The chemical problem at this site is a mostly greasy surface with acidic residues at its edge. The target is the tellurite resistance protein TerB from Cytophagales, possibly one domain of it, and the binder is a nanobody. The site combines helix residues with a nearby loop, and its side chains are mainly aliphatic, with a methionine, a phenylalanine and prolines among them. A binder has to cover this apolar patch closely while offering suitable partners to the acids. None of what follows has been checked at the bench: the structures and the outcomes alike are computed.

Target sequence: MLDFQKKKQLGILVKIAMVDDEFADEERATIAKISSRYGATPQELEEIINSPTINESLAPMTMVEKMNFMMDCMLVILADNMVTSSEEYFARQIAGKLGFRQEVIAFLIENKEVERDQMRELMIPYLIPGH

Starting nanobody sequence: EVQLQESGGGLVQAGGSLRLSCAASGSISSDNVMGWYRQAPGKQREVVAVIFPDGSTYYVDSVKGRFTISRDNAKNTVYLQMNSLKPEDTAVYYCNVIFPGPNPRAEWGKGTLVTVSS

Backbone model:
């Protein structure tokens, strides 16, 4: 079962996947995997997909939560190894709100093959101190 | 080619203090980000503190106000001053350095054990 913060995060991931009015099978499969890790039921995921939420506010997040969420955003964007300009722009806006330098998006795209635990460490220089 | 060596770990009672040091051999520039991480038994390694090239710092919430990261560029050394230690701070502590650029990488120390008894 999703807590409220994880529900907001999952809603944002769905918004990223749907930003170009396309919800490809690869993006859908990626979101399903992420939602399972968040503890969502299939019904909860379908409710989020079918409800065009306008709730974009993010609760305060720890440094690790920010990095994990940013990486999940990039998993969705890179689900088919192609990045649209709309997805990249939306990801940069999320990065700014989370307190990352905008360059983190290009970094994550360029280094998409890096294992998740290692990537979390390598993205630290892109954090803006005090945010 | 860069090697990191932590020191200063040990057994300490709750409320006590320890100072960890991490000396780097090889070329470290002021442009490198350095940090301290910890791994408790059965848990994932977590960031504790980071010091950036401009001297600004970042701390995990559970250690804010108790731990202080600092660096001495002349000695290629990063420090972690740990005050008001709690049993939940018990972990192996690792330092690292992150090299930026087109081939980004992190170099890690071997770790030093900190045990905080209640």
């Amino acid at each position: 079962m999703l807590d409220f913060q994880k529900k907001k995060q999952l809603g944002i991931l769905v918004k990223i996947a749907m930003v170009d009015d396309e919800f490809a099978d690869e993006e859908r499969a990626t979101i399903a995997k992420i939602s399972s890790r968040y503890g969502a039921t299939p019904q909860e995921l379908e409710e989020i997909i079918n409800s065009p939420t306008i709730n974009e506010s993010l609760a305060p997040m720890t440094m690790v939560e920010k990095m994990n969420f940013m990486m999940d955003c990039m998993l969705v964007i890179l689900a088919d190894n192609m990045v649209t300009s709309s997805e990249e722009y939306f990801a940069r806006q999320i990065a700014g709100k989370l307190g990352f330098r905008q360059e983190v998006i290009a970094f994550l795209i360029e280094n998409k093959e890096v294992e998740r635990d290692q990537m979390r460490e390598l993205m630290i220089p892109y954090l803006i101190p005090g945010h | 080619e860069v090697q990191l060596q932590e020191s200063g770990g040990g057994l300490v009672q709750a409320g006590g203090s320890l100072r960890l040091s991490c000396a780097a051999s090889g070329s470290i520039s002021s442009d490198n980000v350095m940090g301290w991480y910890r791994q408790a038994p059965g848990k994932q390694r977590e960031v504790v503190a980071v010091i950036f090239p401009d001297g600004s710092t970042y701390y995990v919430d559970s250690v804010k106000g108790r731990f202080t990261i600092s660096r001495d560029n002349a000695k290629n050394t990063v420090y972690l001053q740990m005050n008001s230690l709690k049993p939940e701070d018990t972990a192996v502590y690792y330092c690292n350095v992150i090299f930026p650029g087109p081939n980004p990488r992190a170099e890690w120390g071997k770790g030093t054990l900190v045990t905080v008894s209640s």

Numbering runs sequentially along each chain. In the starting model, the nanobody's Phe52 (CDR2) lies against the target's Ile124, Pro125 and Pro129, with Val50 also on Ile124. Val33 (CDR1) meets Pro125, and Ile98 (CDR3) covers Ile124 and Pro125. Ser56 touches Pro129, while Tyr58 and the framework residue Val47 rest on Met63. Pro104 (CDR3) meets Phe107. At the acidic edge, Arg45 forms a salt bridge with Glu121, which Trp108 also contacts. This design is the first baseline.

The P104A variant, in CDR3, performs on par with the baseline in silico, so the baseline stays as it is. Pro104 of the binder sits against the target's Phe107; Ala104 keeps that contact and adds Leu122. A small apolar side chain probably serves about as well as proline here.

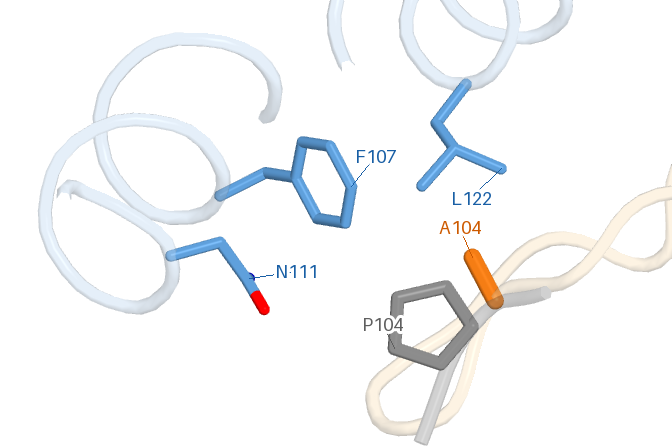
Close-up of P104A, with the old side chain in gray, the new one in orange and the target's Phe107, Asn111 and Leu122 in blue. In every panel, a dashed line is a polar contact in that particular model; the text goes by what most predictions agree on, which may be fewer bonds.

P100V, also in CDR3, outperforms the baseline in silico and is carried forward. Pro100 has no steady contact with the target, whereas Val100 packs against the target's Pro125. Elsewhere, the binder's Tyr37 loses its contact with Ile124. The likely benefit is a new apolar contact from a position that previously contributed none.

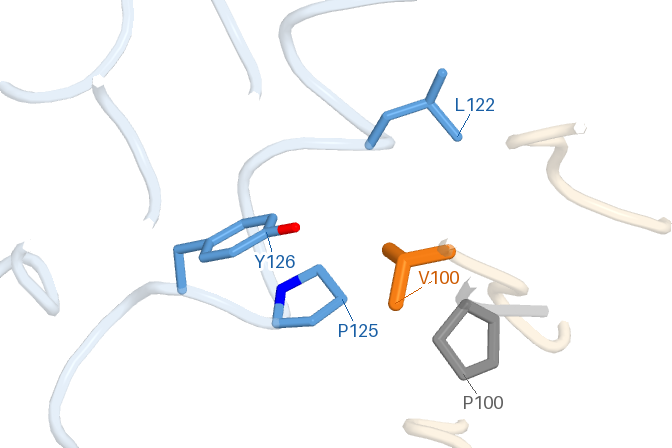
Close-up of P100V near the target's Leu122, Pro125 and Tyr126.

With T57S, in CDR2, the variant matches the baseline in silico, and the mutation is not kept. Neither Thr57 nor Ser57 makes a steady contact with the target. The swap removes one methyl group and keeps the hydroxyl, so a small effect is unsurprising.

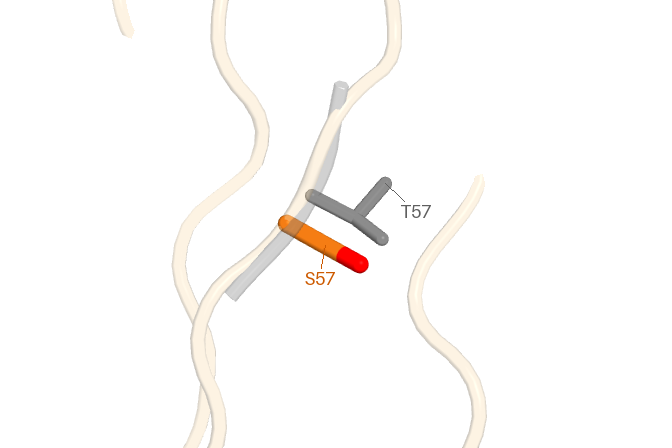
Close-up of T57S, where no target residue is close enough to be drawn.

F52W, in the middle of CDR2, outperforms the baseline in silico and joins it. In the current baseline, Phe52 packs on the target's Ile124, Leu127 and Pro129. Trp52 retains Ile124 and Pro129, gives up the steady contact with Leu127, and gains a side-chain hydrogen bond to the backbone of Pro125. Tryptophan plausibly suits the spot because it combines a broad aromatic surface with a polar group.

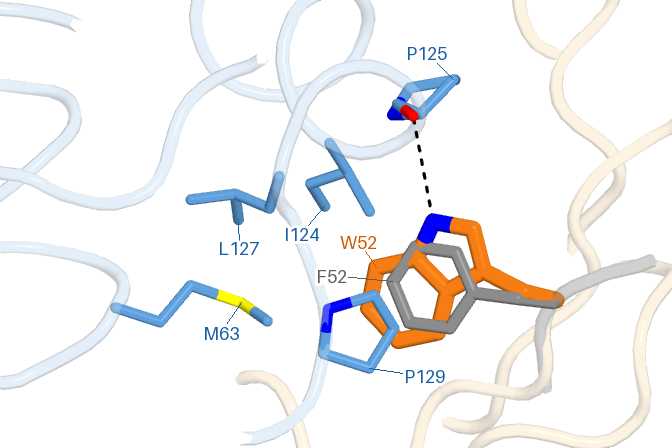
Close-up of F52W with the target's Met63, Ile124, Pro125, Leu127 and Pro129.

Replacing that tryptophan, W52V underperforms the baseline by a wide margin in silico, and Trp52 stays. The baseline side chain packs on Ile124 and Pro129 and bonds to the backbone of Pro125; for Val52, the model offers no trustworthy placement, so its contacts cannot be read. Valine is apolar but much smaller, and its side chain cannot form a hydrogen bond, which may be why it fails to substitute.

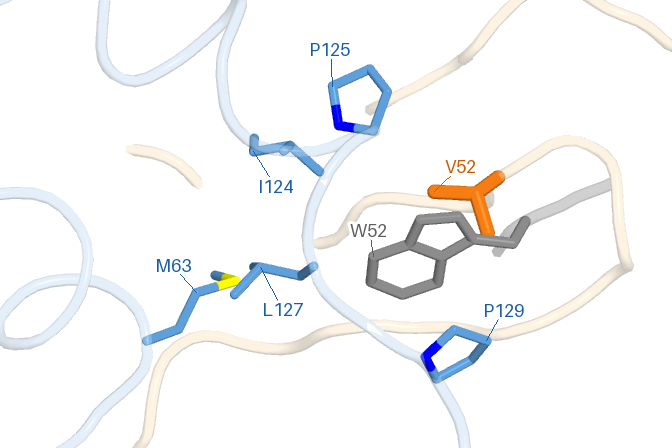
Close-up of W52V with the target's Met63, Ile124, Pro125, Leu127 and Pro129.

R105M, in CDR3, underperforms the baseline in silico and is dropped. Arg105 only grazes the target's Leu122, and Met105 does the same, while Tyr37 regains its contact with Ile124. The listed contacts therefore do not account for the drop. One possibility is that losing a positive charge matters on a surface with acidic residues nearby.

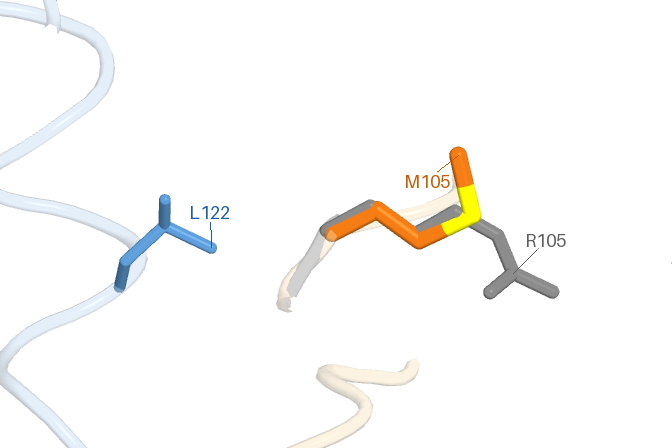
Close-up of R105M beside the target's Leu122.

V33G, in CDR1, falls far below the baseline in silico, so Val33 remains. Val33 packs on the target's Pro125; with Gly33, the binding pose is no longer predicted with confidence. Glycine has no side chain to fill that place, and the lost apolar contact is a reasonable explanation.

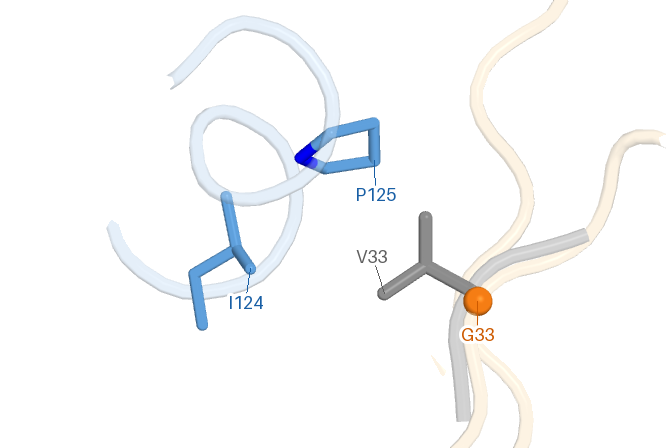
Close-up of V33G, laid onto the baseline's pose, with the target's Ile124 and Pro125.

The double variant W52F/P104I, spanning CDR2 and CDR3, underperforms the baseline by a wide margin in silico; neither mutation is kept. In the baseline, Trp52 packs on Ile124 and Pro129 and bonds to the backbone of Pro125, and Pro104 packs on Phe107. The variant has no reliable pose to compare. Phe52 was tolerated in an earlier baseline, so its return alone seems an incomplete explanation, but the pair does not separate its effect from that of Ile104.

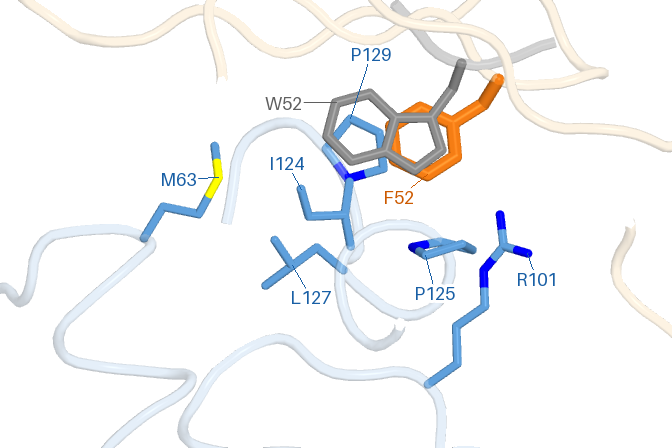
Close-up of W52F, from the W52F/P104I variant, with the target's Met63, Arg101, Ile124, Pro125, Leu127 and Pro129.

W52N, at the same CDR2 position, also lands far below the baseline in silico, and the baseline is unchanged. Trp52's packing on Ile124 and Pro129 and its bond to the Pro125 backbone have no dependable counterpart in the variant, whose pose is uncertain. Asparagine can form hydrogen bonds but is small and polar, so it probably cannot replace the aromatic surface.

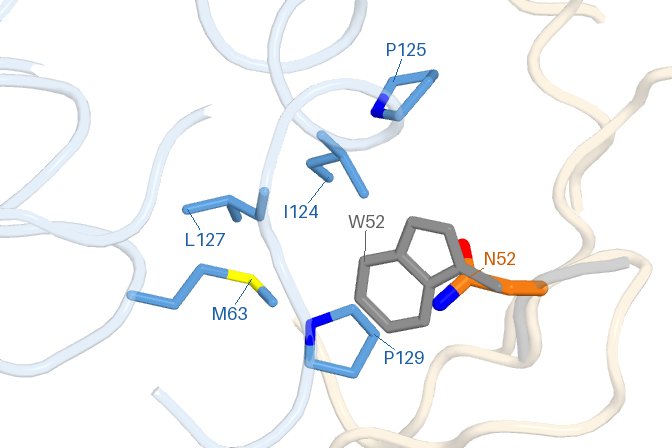
Close-up of W52N, laid onto the baseline's pose, with the target's Met63, Ile124, Pro125, Leu127 and Pro129.

S56R/Y58P changes two CDR2 positions and underperforms the baseline by a wide margin in silico, so both original residues stay. Ser56 packs on the target's Pro129 and Tyr58 on Met63; the model cannot settle on a pose for the variant. Arginine brings bulk and charge, while proline removes an aromatic ring and restricts the backbone. Either could be harmful, and the pair does not show which is.

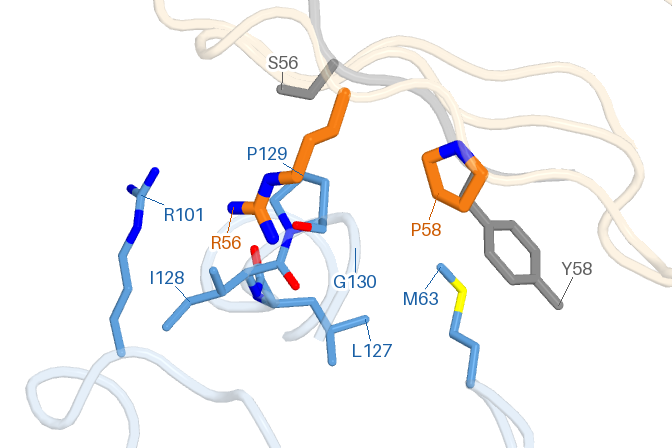
Close-up of S56R/Y58P, laid onto the baseline's pose, with the target's Met63, Arg101, Leu127, Ile128, Pro129 and Gly130.

R105I, in CDR3, falls far below the baseline in silico, and Arg105 is retained. The glancing touch on Leu122 is no longer steady, and Ile98 loses its contacts with Leu122 and Ile124. Tyr37 gains Ile124 and Arg45 gains a salt bridge with Glu121, yet these do not rescue the prediction. As with methionine, the loss of positive charge is a plausible factor.

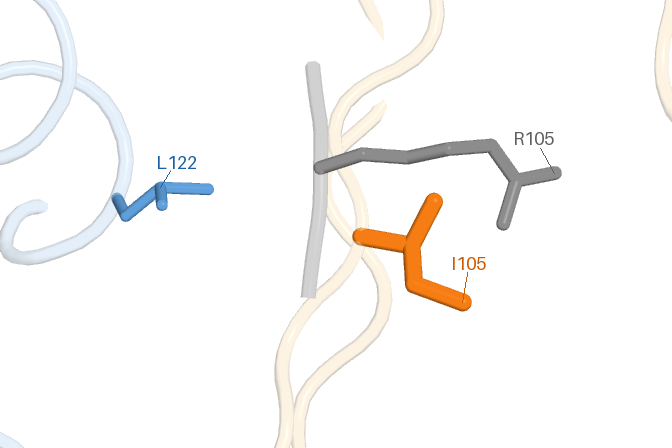
Close-up of R105I beside the target's Leu122.

V33W/S56L, pairing a CDR1 mutation with one in CDR2, underperforms the baseline in silico and is set aside. Trp33 still packs on Pro125, as Val33 does, and Leu56 still packs on Pro129, as Ser56 does. What disappears is Trp52's hydrogen bond to the Pro125 backbone. The added bulk may disturb that neighboring interaction, though the pair leaves open which mutation is responsible.

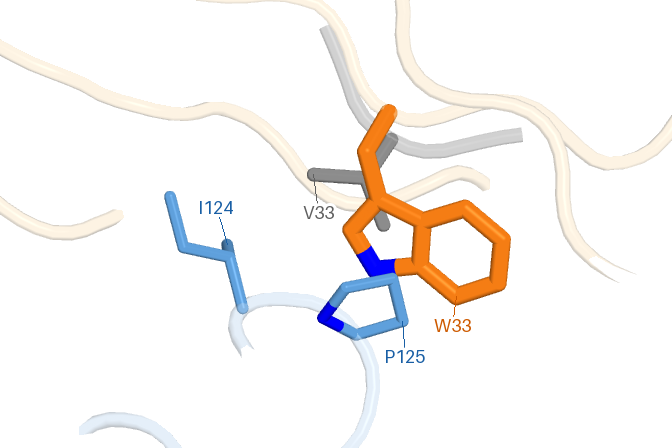
Close-up of V33W, from the V33W/S56L variant, with the target's Ile124 and Pro125.

Y58F/P104L, in CDR2 and CDR3, performs about level with the baseline in silico, so the baseline does not change. Phe58 keeps Met63 and adds Val64 and Ile124; Leu104 keeps Phe107 and adds Leu122, Pro125 and Tyr126. The pose shifts, however. Val47 gains packing on Glu121 and Ile124 and a hydrogen bond from its own backbone to Glu121, while Val33 loses Pro125, Trp52 loses its bond to the Pro125 backbone, and Ile98 loses Leu122. The gains and losses appear roughly to offset each other.

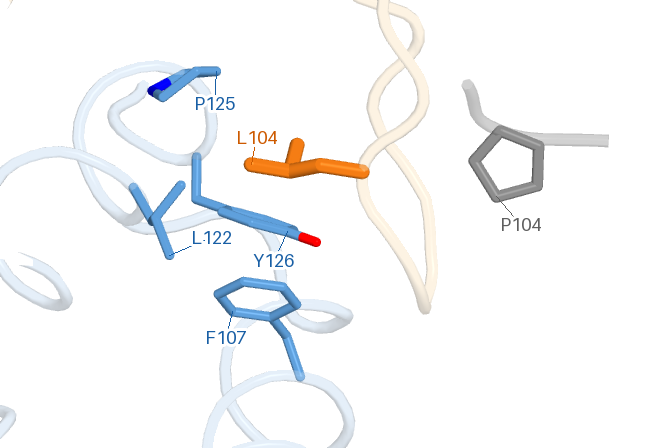
Close-up of P104L, from the Y58F/P104L variant, with the old binder laid onto the new pose and the target's Phe107, Leu122, Pro125 and Tyr126.

Y58F/P104R, at the same two positions, underperforms the baseline by a wide margin in silico, and both mutations are rejected. Tyr58's contact with Met63 and Pro104's with Phe107 give way to a pose too uncertain to interpret. Because Phe58 also occurs in the preceding, level variant, suspicion falls on the large, charged Arg104 beside an aromatic residue, although this mutation is not tested alone.

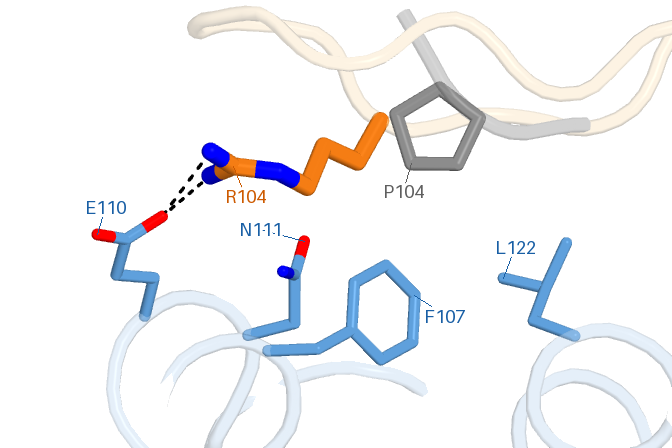
Close-up of P104R, from the Y58F/P104R variant, with the target's Phe107, Glu110, Asn111 and Leu122.

V33M/A106L, in CDR1 and CDR3, falls far short of the baseline in silico and is not adopted. Val33 packs on Pro125, and Ala106 lightly touches Glu121 and Leu122; the variant yields no dependable pose. Both replacements are longer apolar side chains, so crowding is possible, but their separate effects remain unknown.

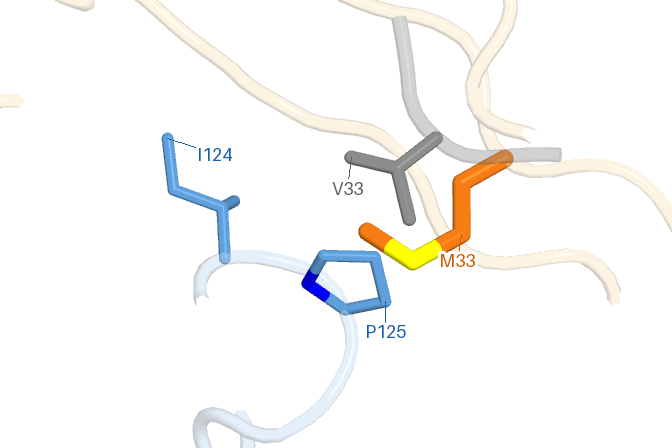
Close-up of V33M, from the V33M/A106L variant, with the target's Ile124 and Pro125.

Y58H, in CDR2, is nearly indistinguishable from the baseline in silico, and Tyr58 stays. His58 keeps the contact with the target's Met63, and Tyr37 regains Ile124. Both side chains are flat and aromatic, which may be why the exchange costs little.

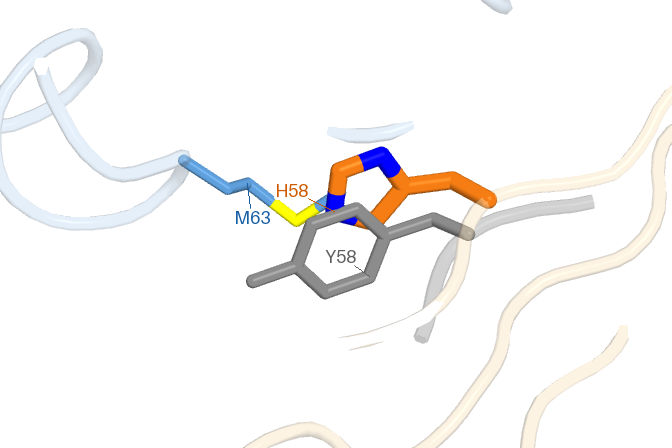
Close-up of Y58H beside the target's Met63.

T57S/Y58M, two adjacent CDR2 mutations, outperforms the baseline in silico, and both are carried forward. Ser57 repeats Thr57's faint touch on Pro129. Met58 keeps Met63 and adds Leu127 and Pro129, while Arg45 gains a salt bridge with Glu121. The long, flexible, apolar methionine is the likelier contributor, since T57S alone was neutral in an earlier baseline, but Y58M is not tested by itself.

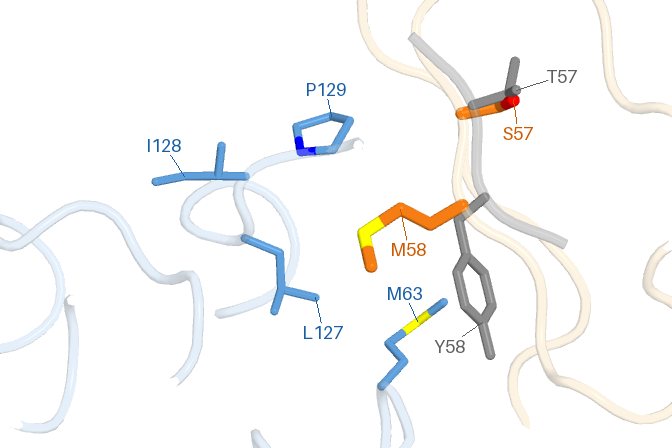
Close-up of T57S/Y58M with the target's Met63, Leu127, Ile128 and Pro129.

A106M, in CDR3, performs on par with the baseline in silico, so Ala106 remains. Ala106 barely reaches Glu121 and Leu122; Met106 packs on both and on Gln118. Tyr37 also gains Glu121, and Pro104 gains Leu122. Against this, Arg45 loses its salt bridge with Glu121 and Trp108 its packing there. The larger apolar side chain seems to gain contacts at the expense of others.

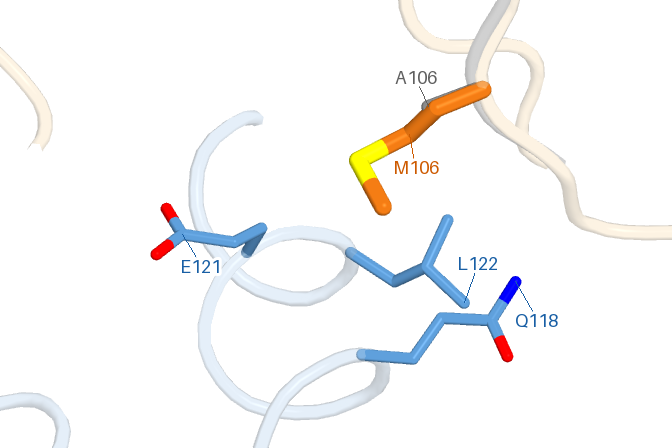
Close-up of A106M with the target's Gln118, Glu121 and Leu122.

The best design overall is therefore the T57S/Y58M variant, which also carries P100V and F52W. It outperforms the starting nanobody by a wide margin in silico, and its interface is predicted with confidence.

Final nanobody sequence: EVQLQESGGGLVQAGGSLRLSCAASGSISSDNVMGWYRQAPGKQREVVAVIWPDGSSMYVDSVKGRFTISRDNAKNTVYLQMNSLKPEDTAVYYCNVIFVGPNPRAEWGKGTLVTVSS

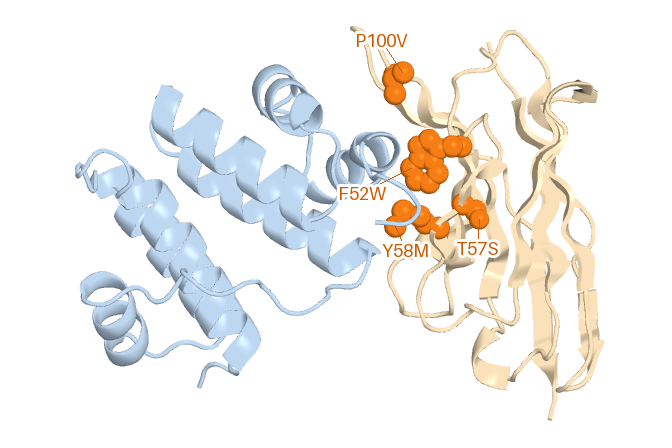
The whole final complex, with the target in pale blue, the binder in pale orange and the side chains that differ from the start as orange spheres.

For this target, the predictions favor a binder built around a large aromatic residue at position 52. Tryptophan there covers Ile124, Pro125, Leu127 and Pro129 and bonds to the Pro125 backbone; phenylalanine is workable but ranks lower, and valine and asparagine are best avoided. Position 33 needs an apolar side chain against Pro125: valine serves, and glycine does not. Larger residues there appear only in unsuccessful pairs, so their own effect is unresolved. Position 100 favors valine, which also reaches Pro125.

Position 58 tolerates tyrosine or histidine against Met63, and probably phenylalanine. Methionine looks better still, given its added reach to Leu127 and Pro129, although its gain comes paired with T57S. At position 56, serine on Pro129 is the safe choice, since arginine and leucine are tried only in losing pairs.

In CDR3, position 104 accepts proline or alanine beside Phe107, and leucine is tolerated alongside Y58F; arginine and isoleucine are doubtful, again from pairs. Arginine is favored at position 105 over methionine and isoleucine, even though its visible contact is slight. Alanine suffices at 106, where methionine adds contacts without a predicted gain. Val47, Val50 and Ile98 supply further apolar cover, while Arg45 and Trp108 address Glu121; none of these five is mutated, so their importance is inferred from contacts alone. A new contact is not an advantage in itself: Tyr37 regains Ile124 in variants that underperform.